The target was a cupredoxin from Vulcanimicrobiota bacterium, possibly one domain of a larger protein.

Target sequence: MKKGRIALLVGTCLSLALAGCGGSTAGTGSGSSTPVYVHMNGGNEFLEPTVAVSPGEPVVFVNEDTEPHTVLGYHPSTGKLNPVINGDPAGTPGAGHPVATYTVRLKKPGIYAYYCSVHAVLAKTYGSAVQPAHRPGVHGYPGAMAGEIIVTTDPTLIAQNPASSAKKVLNGYFGG

Starting nanobody, numbered sequentially along the chain: EVQLVESGGGLVQAGGSLRLSCVASGITSLSDSVAWYRQPPGNERDWVATIYKGHAIYADSVKGRFTVSRDNAKNTLYLQMNSLEPEDTATYYCWDFFKLIWGQGTLVTVSS

Modelled complex:
Amino acid sequence: MKKGRIALLVGTCLSLALAGCGGSTAGTGSGSSTPVYVHMNGGNEFLEPTVAVSPGEPVVFVNEDTEPHTVLGYHPSTGKLNPVINGDPAGTPGAGHPVATYTVRLKKPGIYAYYCSVHAVLAKTYGSAVQPAHRPGVHGYPGAMAGEIIVTTDPTLIAQNPASSAKKVLNGYFGG
Amino acid sequence: EVQLVESGGGLVQAGGSLRLSCVASGITSLSDSVAWYRQPPGNERDWVATIYKGHAIYADSVKGRFTVSRDNAKNTLYLQMNSLEPEDTATYYCWDFFKLIWGQGTLVTVSS
């Protein structure tokens, strides 16, 4: 059962069927290859709980913890999962091992909420809305492990990302 | 304990205006990422607008008619609603993304 989500790769090449698509994406290089990093740690939190990116720019979740975490998209207004964000970077067993990451690229402007299902639940509130809450029976920080990504064309908002979001590894215990 | 308290809802004629407020109660302040949602009768709650670090982002259905703003000294988020239409009838909710809390809502009814 191979449910690879990779089948979408050729879609970009298929736009070559348009007269205007010709290689322009191939010639661009990596002019905007500066990822925005979101760090998870043993405090069971996303250290940069709100980050902003341009459409299609990578957001890279970095698990700086020995325990696994998930990164699951959801809609706060309905509690339904949003499968455009769905990652589970593994814990790192020790020094010298590469950190596990999960990369997401979101093309539509908007606001994308996510949470860690290991450490949080989506509690029901008014009118079918949910809010993340600490998962009962899990030790550690009592707050809810959740965050959001803002996808915007406003460069002044993007420039306000936390300085930590520019660096892949923050804790030297976890090797690059 | 922190709660968000919305106010300013009421009955207004189509084409009219209304200003909603959302105040964080207690000793803590609204976070940098706060939003308005609305729930029309019998429907799902929909996103209206977000203000993040002073930058406003709007749903297409309200662009040009609604303005979100905040007053940090009063710890208050505002929604200025102009050119109201019957389709704007809903309970309006405040949401704080960092604190992960909802307000209890304020009802806006727009009559033709």
């Amino acid at each position: 059962m191979k449910k690879g989500r990779i089948a979408l790769l050729v879609g970009t090449c298929l736009s070559l069927a348009l007269a205007g698509c010709g290689g322009s994406t191939a010639g661009t290089g990596s002019g905007s290859s500066t990822p925005v990093y979101v760090h998870m740690n043993g405090g069971n939190e996303f250290l940069e709980p709100t980050v902003a990116v341009s459409p299609g720019e990578p957001v890279v979740f970095v698990n700086e913890d020995t325990e696994p975490h998930t990164v699951l998209g959801y809609h706060p207004s309905t509690g339904k999962l949003n499968p455009v964000i769905n990652g589970d970077p593994a814990g790192t067993p020790g020094a010298g091992h590469p950190v596990a990451t999960y990369t997401v690229r979101l093309k539509k402007p908007g606001i994308y909420a996510y949470y860690c299902s290991v450490h949080a639940v989506l509690a029901k509130t008014y009118g079918s809305a949910v809010q993340p809450a600490h998962r009962p029976g899990v030790h550690g920080y009592p707050g809810a492990m959740a965050g959001e990504i803002i996808v915007t064309t406003d460069p002044t908002l993007i420039a306000q990302n936390p300085a930590s979001s520019a660096k892949k590894v923050l804790n030297g215990y976890f090797g690059g | 304990e922190v709660q968000l308290v919305e106010s300013g809802g009421g009955l207004v004629q189509a084409g009219g205006s209304l200003r909603l407020s959302c105040v964080a109660s207690g000793i803590t302040s609204l976070s940098d990422s706060v939003a308005w949602y609305r729930q029309p009768p019998g429907n799902e709650r929909d996103w209206v607008a977000t203000i993040y670090k002073g930058h406003a982002i709007y749903a297409d259905s309200v662009k040009g008619r609604f303005t979100v703003s905040r007053d940090n000294a009063k710890n208050t988020l505002y929604l200025q609603m102009n050119s109201l239409e019957p389709e704007d009838t809903a309970t309006y909710y405040c949401w704080d993304f960092f604190k992960l809390i909802w307000g209890q809502g304020t009802l806006v009814t727009v009559s033709s």

All structures and binding outcomes here were predicted computationally rather than measured.

## Round 1: F97H

Carrying F97H, the binder was predicted to attach less firmly than the starting design. In CDR3, F97 had rested against target A113 and E148, but the histidine variant could not be placed reliably. A smaller, more polar ring may have suited that spot poorly. The mutation was dropped.

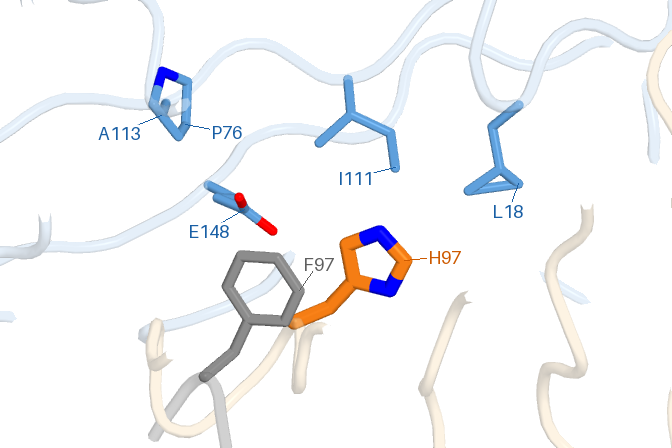
F97H near target I111, A113 and E148, with the old side chain gray, the new one orange and target residues blue. Dashes in these pictures mark polar contacts in a single prediction; the text counts only contacts that most of the models share.

## Round 2: F97T

In the F97T variant, the modelled bond with the target was weaker than in the starting design. Threonine replaced the ring beside target A113 and E148 with a short, hydroxyl-bearing branch, and again no dependable binding mode emerged. Both polar replacements had lost, hinting at a preference for nonpolar character, and F97 stayed.

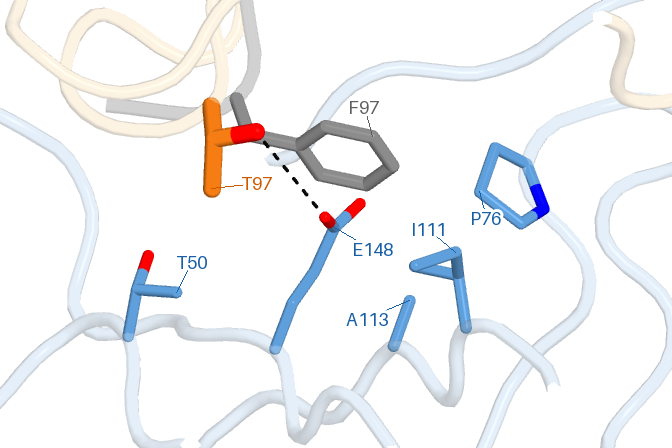
F97T with target I111, A113 and E148.

## Round 3: Y52L

Against the starting design, Y52L came out worse in predicted binding. This CDR2 tyrosine had lain across target T50, I150 and L157, a largely hydrophobic patch. The leucine variant had no trustworthy placement, suggesting that hydrophobicity alone could not replace tyrosine's broad ring. Y52 was retained.

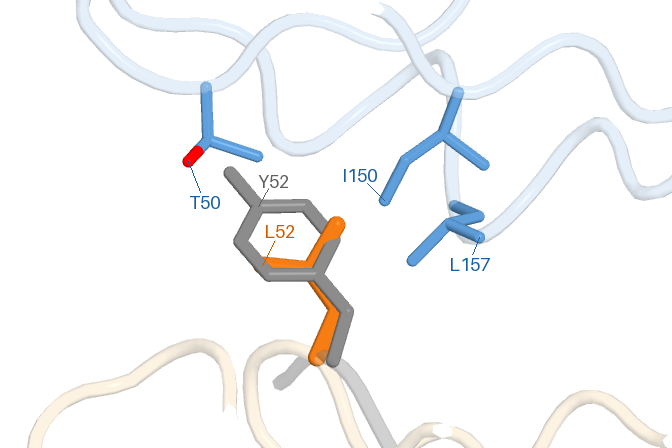
Y52L with target T50, I150 and L157.

## Round 4: S33R and K53S

With S33R and K53S, the binder was expected to hold on less firmly than the starting design. S33 in CDR1 had hydrogen-bonded to target E148, while K53 in CDR2 had touched target Q160 and hydrogen-bonded to its backbone. Arginine could in principle pair with the glutamate, but the complex was too uncertain to show this. Either mutation could have been responsible, and neither was kept.

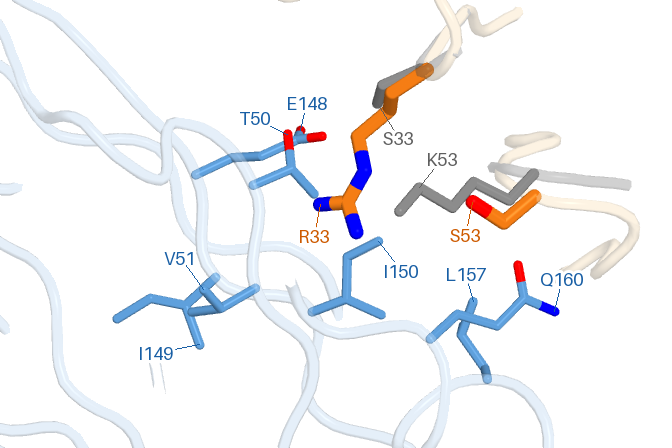
S33R and K53S laid onto the earlier design's pose, with target E148, I150, L157 and Q160.

## Round 5: S33L and F97V

In the variant with S33L and F97V, the predicted bond was much stronger than in the starting design. L33 gave up serine's hydrogen bond and instead nestled against target E148 and I150. V97 only grazed target I111 and E148.

The whole binder also shifted. Its W47 gained contact with target P109 and G110, and its L100 with target Q131. Meanwhile, binder Y37 left target S77, binder E44 left target T78, and binder R45 lost its backbone hydrogen bond to target S77.

More nonpolar contact at 33 and less bulk at 97 may have allowed a better seating, though this round could not separate the two. The pair became the best design so far.

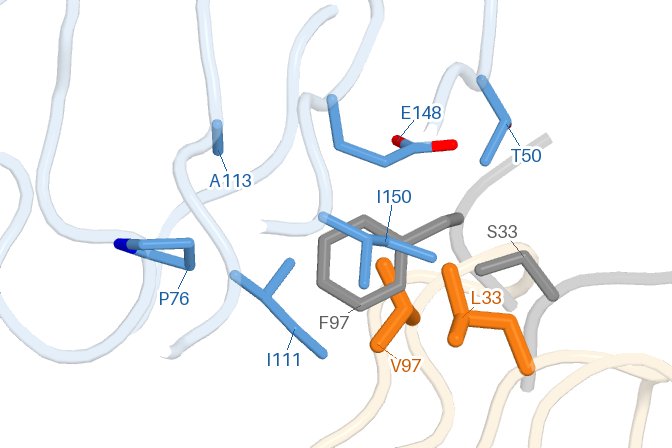
S33L and F97V with target I111, A113, E148 and I150.

## Round 6: H55Y

Compared with the best design so far, H55Y scored far worse for predicted binding. H55 in CDR2 had leaned on target T156 and L157, in a helix, and in the starting design had also hydrogen-bonded to target D154 and Q160. Tyrosine left the binding mode unresolved, perhaps because it was too long or could not reproduce histidine's polar geometry. H55 stayed.

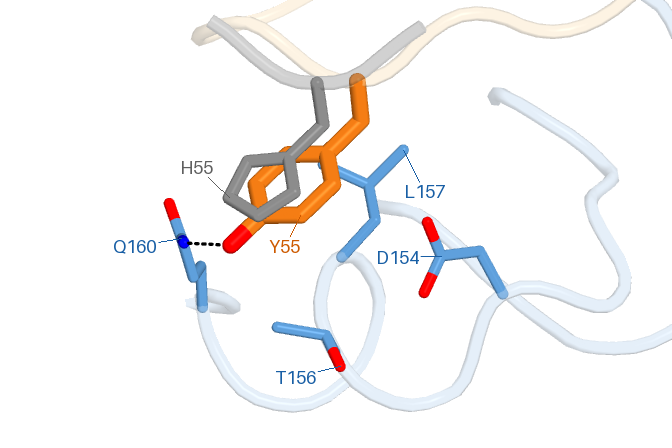
H55Y with target D154, T156, L157 and Q160.

## Round 7: F98H

Carrying F98H, the binder was predicted to attach about as firmly as the best design so far. F98 in CDR3 had sat against target T50, and histidine hydrogen-bonded to that residue instead. Binder E44 regained contact with target T78, and binder R45 and L100 made backbone hydrogen bonds to target S77 and Q131, respectively.

Threonine offers both a methyl and a hydroxyl, which may be why either ring suited it. The added hydrogen bonds brought no clear gain, and F98 was kept.

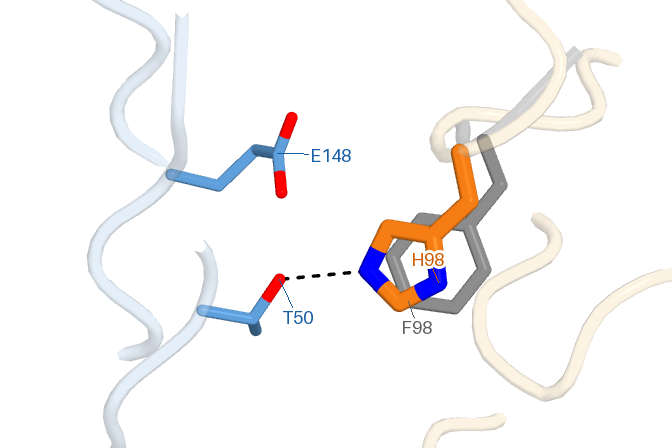
F98H with target T50 and E148.

## Round 8: Y52I and W95H

With Y52I and W95H, the computed bond was much weaker than in the best design so far. Y52 had covered target T50, I150 and L157, and W95 in CDR3 had lain against target P76. Both mutations shrank a large aromatic side chain, and no credible complex resulted. This echoed Y52L, but the share due to W95H remained unknown. Both were discarded.

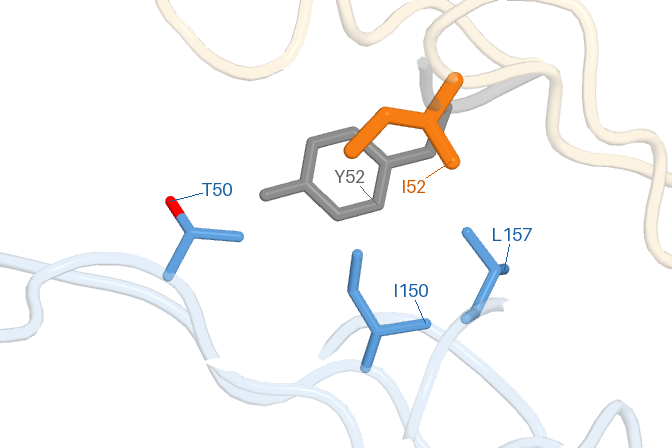
Y52I laid onto the earlier design's pose, with target T50, I150 and L157.

## Round 9: Y52M and K53N

The prediction for Y52M with K53N was far worse than for the best design so far, and the binder's position was uncertain. K53 had only brushed target Q160, whereas Y52 had spanned target T50, I150 and L157. Trading that ring for a flexible methionine therefore seemed the likelier cause, although the mutations were not separated. Neither went forward.

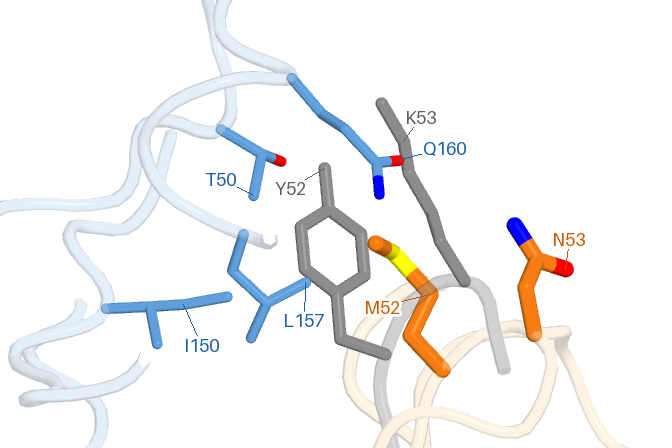
Y52M and K53N laid onto the earlier design's pose, with target T50, I150, L157 and Q160.

## Round 10: V97F

Carrying V97F, the binder was expected to attach less firmly than the best design so far. The restored phenylalanine pressed against target I111 and E148, which valine had only skimmed, and binder W47 also reached target I111. However, binder L33 lost its contact with target I150.

The larger ring may have kept L33 from settling. This reversal isolated position 97 and showed that valine helped the prediction when L33 was present. Since similarly sized threonine had lost alongside S33, small size alone was apparently not enough. V97 stayed.

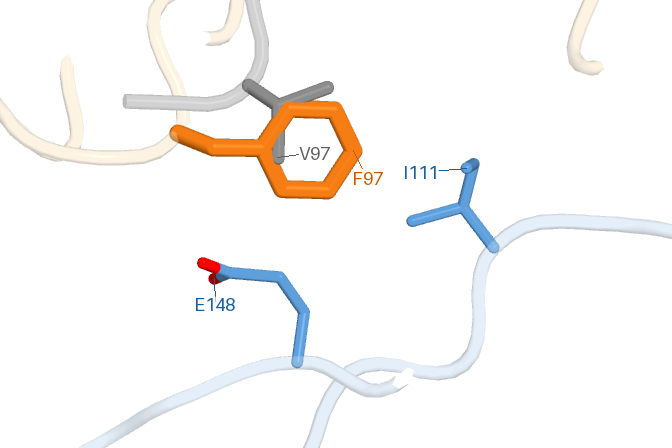
V97F with target I111 and E148.

## Round 11: Y52H

In the Y52H variant, the modelled bond was much weaker than in the best design so far. Histidine kept an aromatic ring at the position facing target T50, I150 and L157, yet gave no reliable docking arrangement. Taken with the leucine, isoleucine and methionine variants, this suggested that the patch needed a ring both large and mostly nonpolar. Tyrosine was kept.

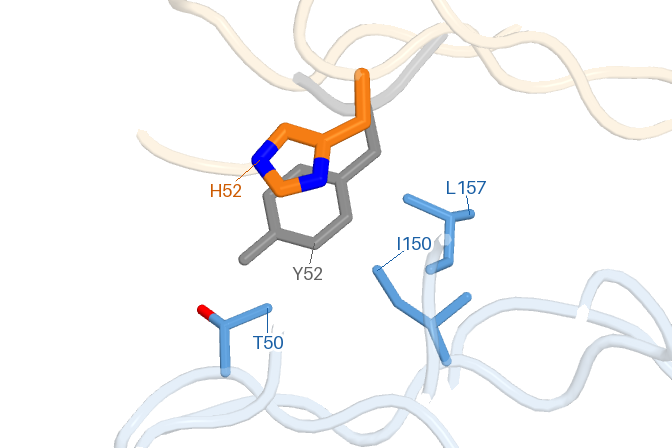
Y52H laid onto the earlier design's pose, with target T50, I150 and L157.

## Round 12: L33R

Set against the best design so far, L33R fared far worse in predicted binding. Leucine had fitted against target E148 and I150, while the arginine variant found no convincing placement. As in round 4, the nearby negative charge did not make arginine useful. A long, charged side chain probably fitted badly beside the hydrophobic I150, and L33 remained.

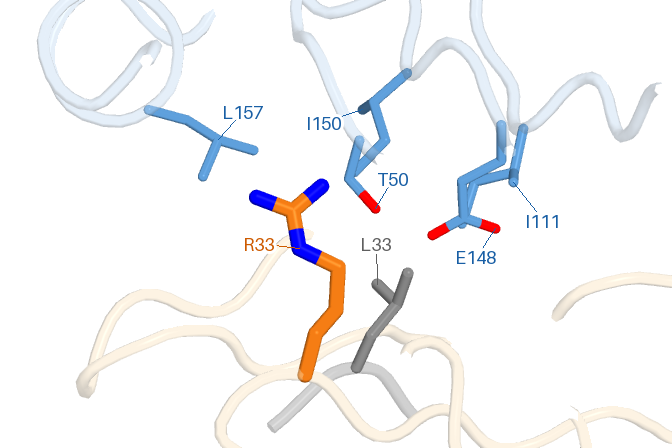
L33R with target I111, E148 and I150.

## Round 13: F98G and L100H

With F98G and L100H, the binder was predicted to hold less firmly than the best design so far. Glycine lost F98's contact with target T50 and made only a glancing one with target E148. Also in CDR3, L100 had touched target Q131 and P132, whereas histidine touched P132 and A146.

Binder R45 and K53 gained hydrogen bonds to the backbones of target Y126 and Q160, respectively, and binder H55 gained one to target T156. Binder W47 lost target P109. The new bonds apparently did not make up for the lost nonpolar contact, though neither mutation could be blamed alone. Both were dropped.

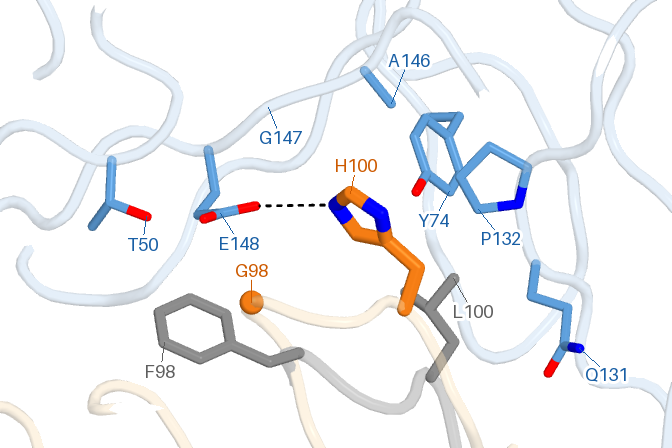
F98G and L100H with target T50, Q131, P132, A146 and E148.

## Round 14: I57L

In the I57L variant, the predicted bond was stronger than in the best design so far. Both side chains at this CDR2 position touched target T152 and L157, so the contacts did not explain the gain. Leucine branches farther from the backbone and may have fitted that surface more comfortably. The mutation was carried forward.

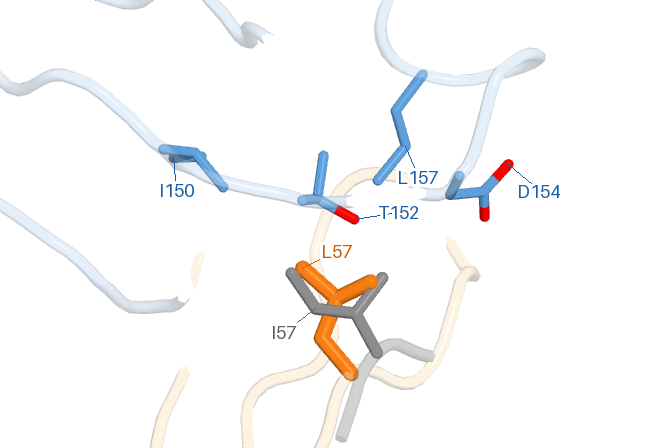
I57L with target I150, T152 and L157.

## Round 15: L100F

Compared with the best design so far, now including L57, L100F came out far better in predicted binding. Phenylalanine met the same target residues as leucine, Q131 and P132, so new partners did not account for the improvement. Aromatic rings often stack well against proline and glutamine, and a broader nonpolar face plausibly covered them better. F100 was kept.

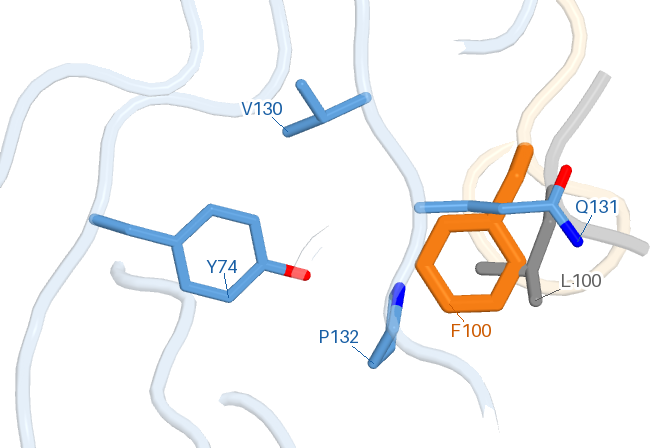
L100F with target Y74, Q131 and P132.

## What the predictions favored

The best design overall carried S33L, I57L, F97V and L100F. It had a confidently modelled interface and was predicted to bind far better than the starting nanobody.

Final sequence: EVQLVESGGGLVQAGGSLRLSCVASGITSLSDLVAWYRQPPGNERDWVATIYKGHALYADSVKGRFTVSRDNAKNTLYLQMNSLEPEDTATYYCWDVFKFIWGQGTLVTVSS

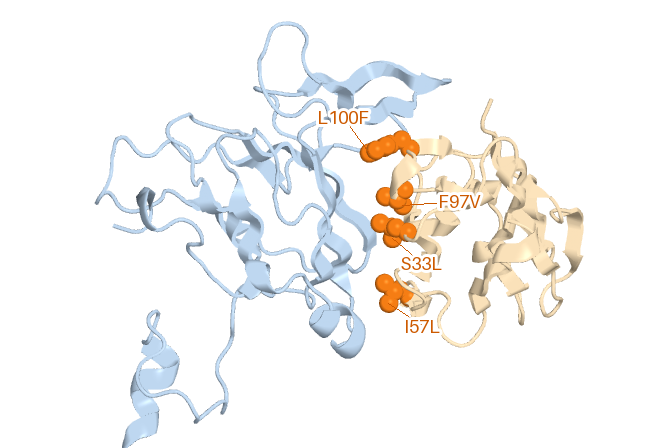
The final complex, with the target pale blue, the binder pale orange and side chains differing from the start as orange spheres.

The predictions favored nonpolar coverage of the target surface around T50, I150, T152 and L157, supplied by tyrosine at binder position 52 and leucines at 33 and 57. Beside L33, compact valine at 97 did better than phenylalanine. Binder H55 suited the polar edge, hydrogen-bonding to target D154 and Q160.

At the other patch, target Q131 and P132 favored phenylalanine at binder position 100, while position 98 accepted either phenylalanine or histidine against target T50. Binder W47 against target P109 and G110, and binder W95 and W102 against target P76, added contacts that were never tested individually.

The predictions argued against smaller side chains at binder position 52, arginine at 33, tyrosine at 55 and, at least alongside S33, polar residues at 97. They also gave little reason to trade well-fitted nonpolar contact for extra hydrogen bonds.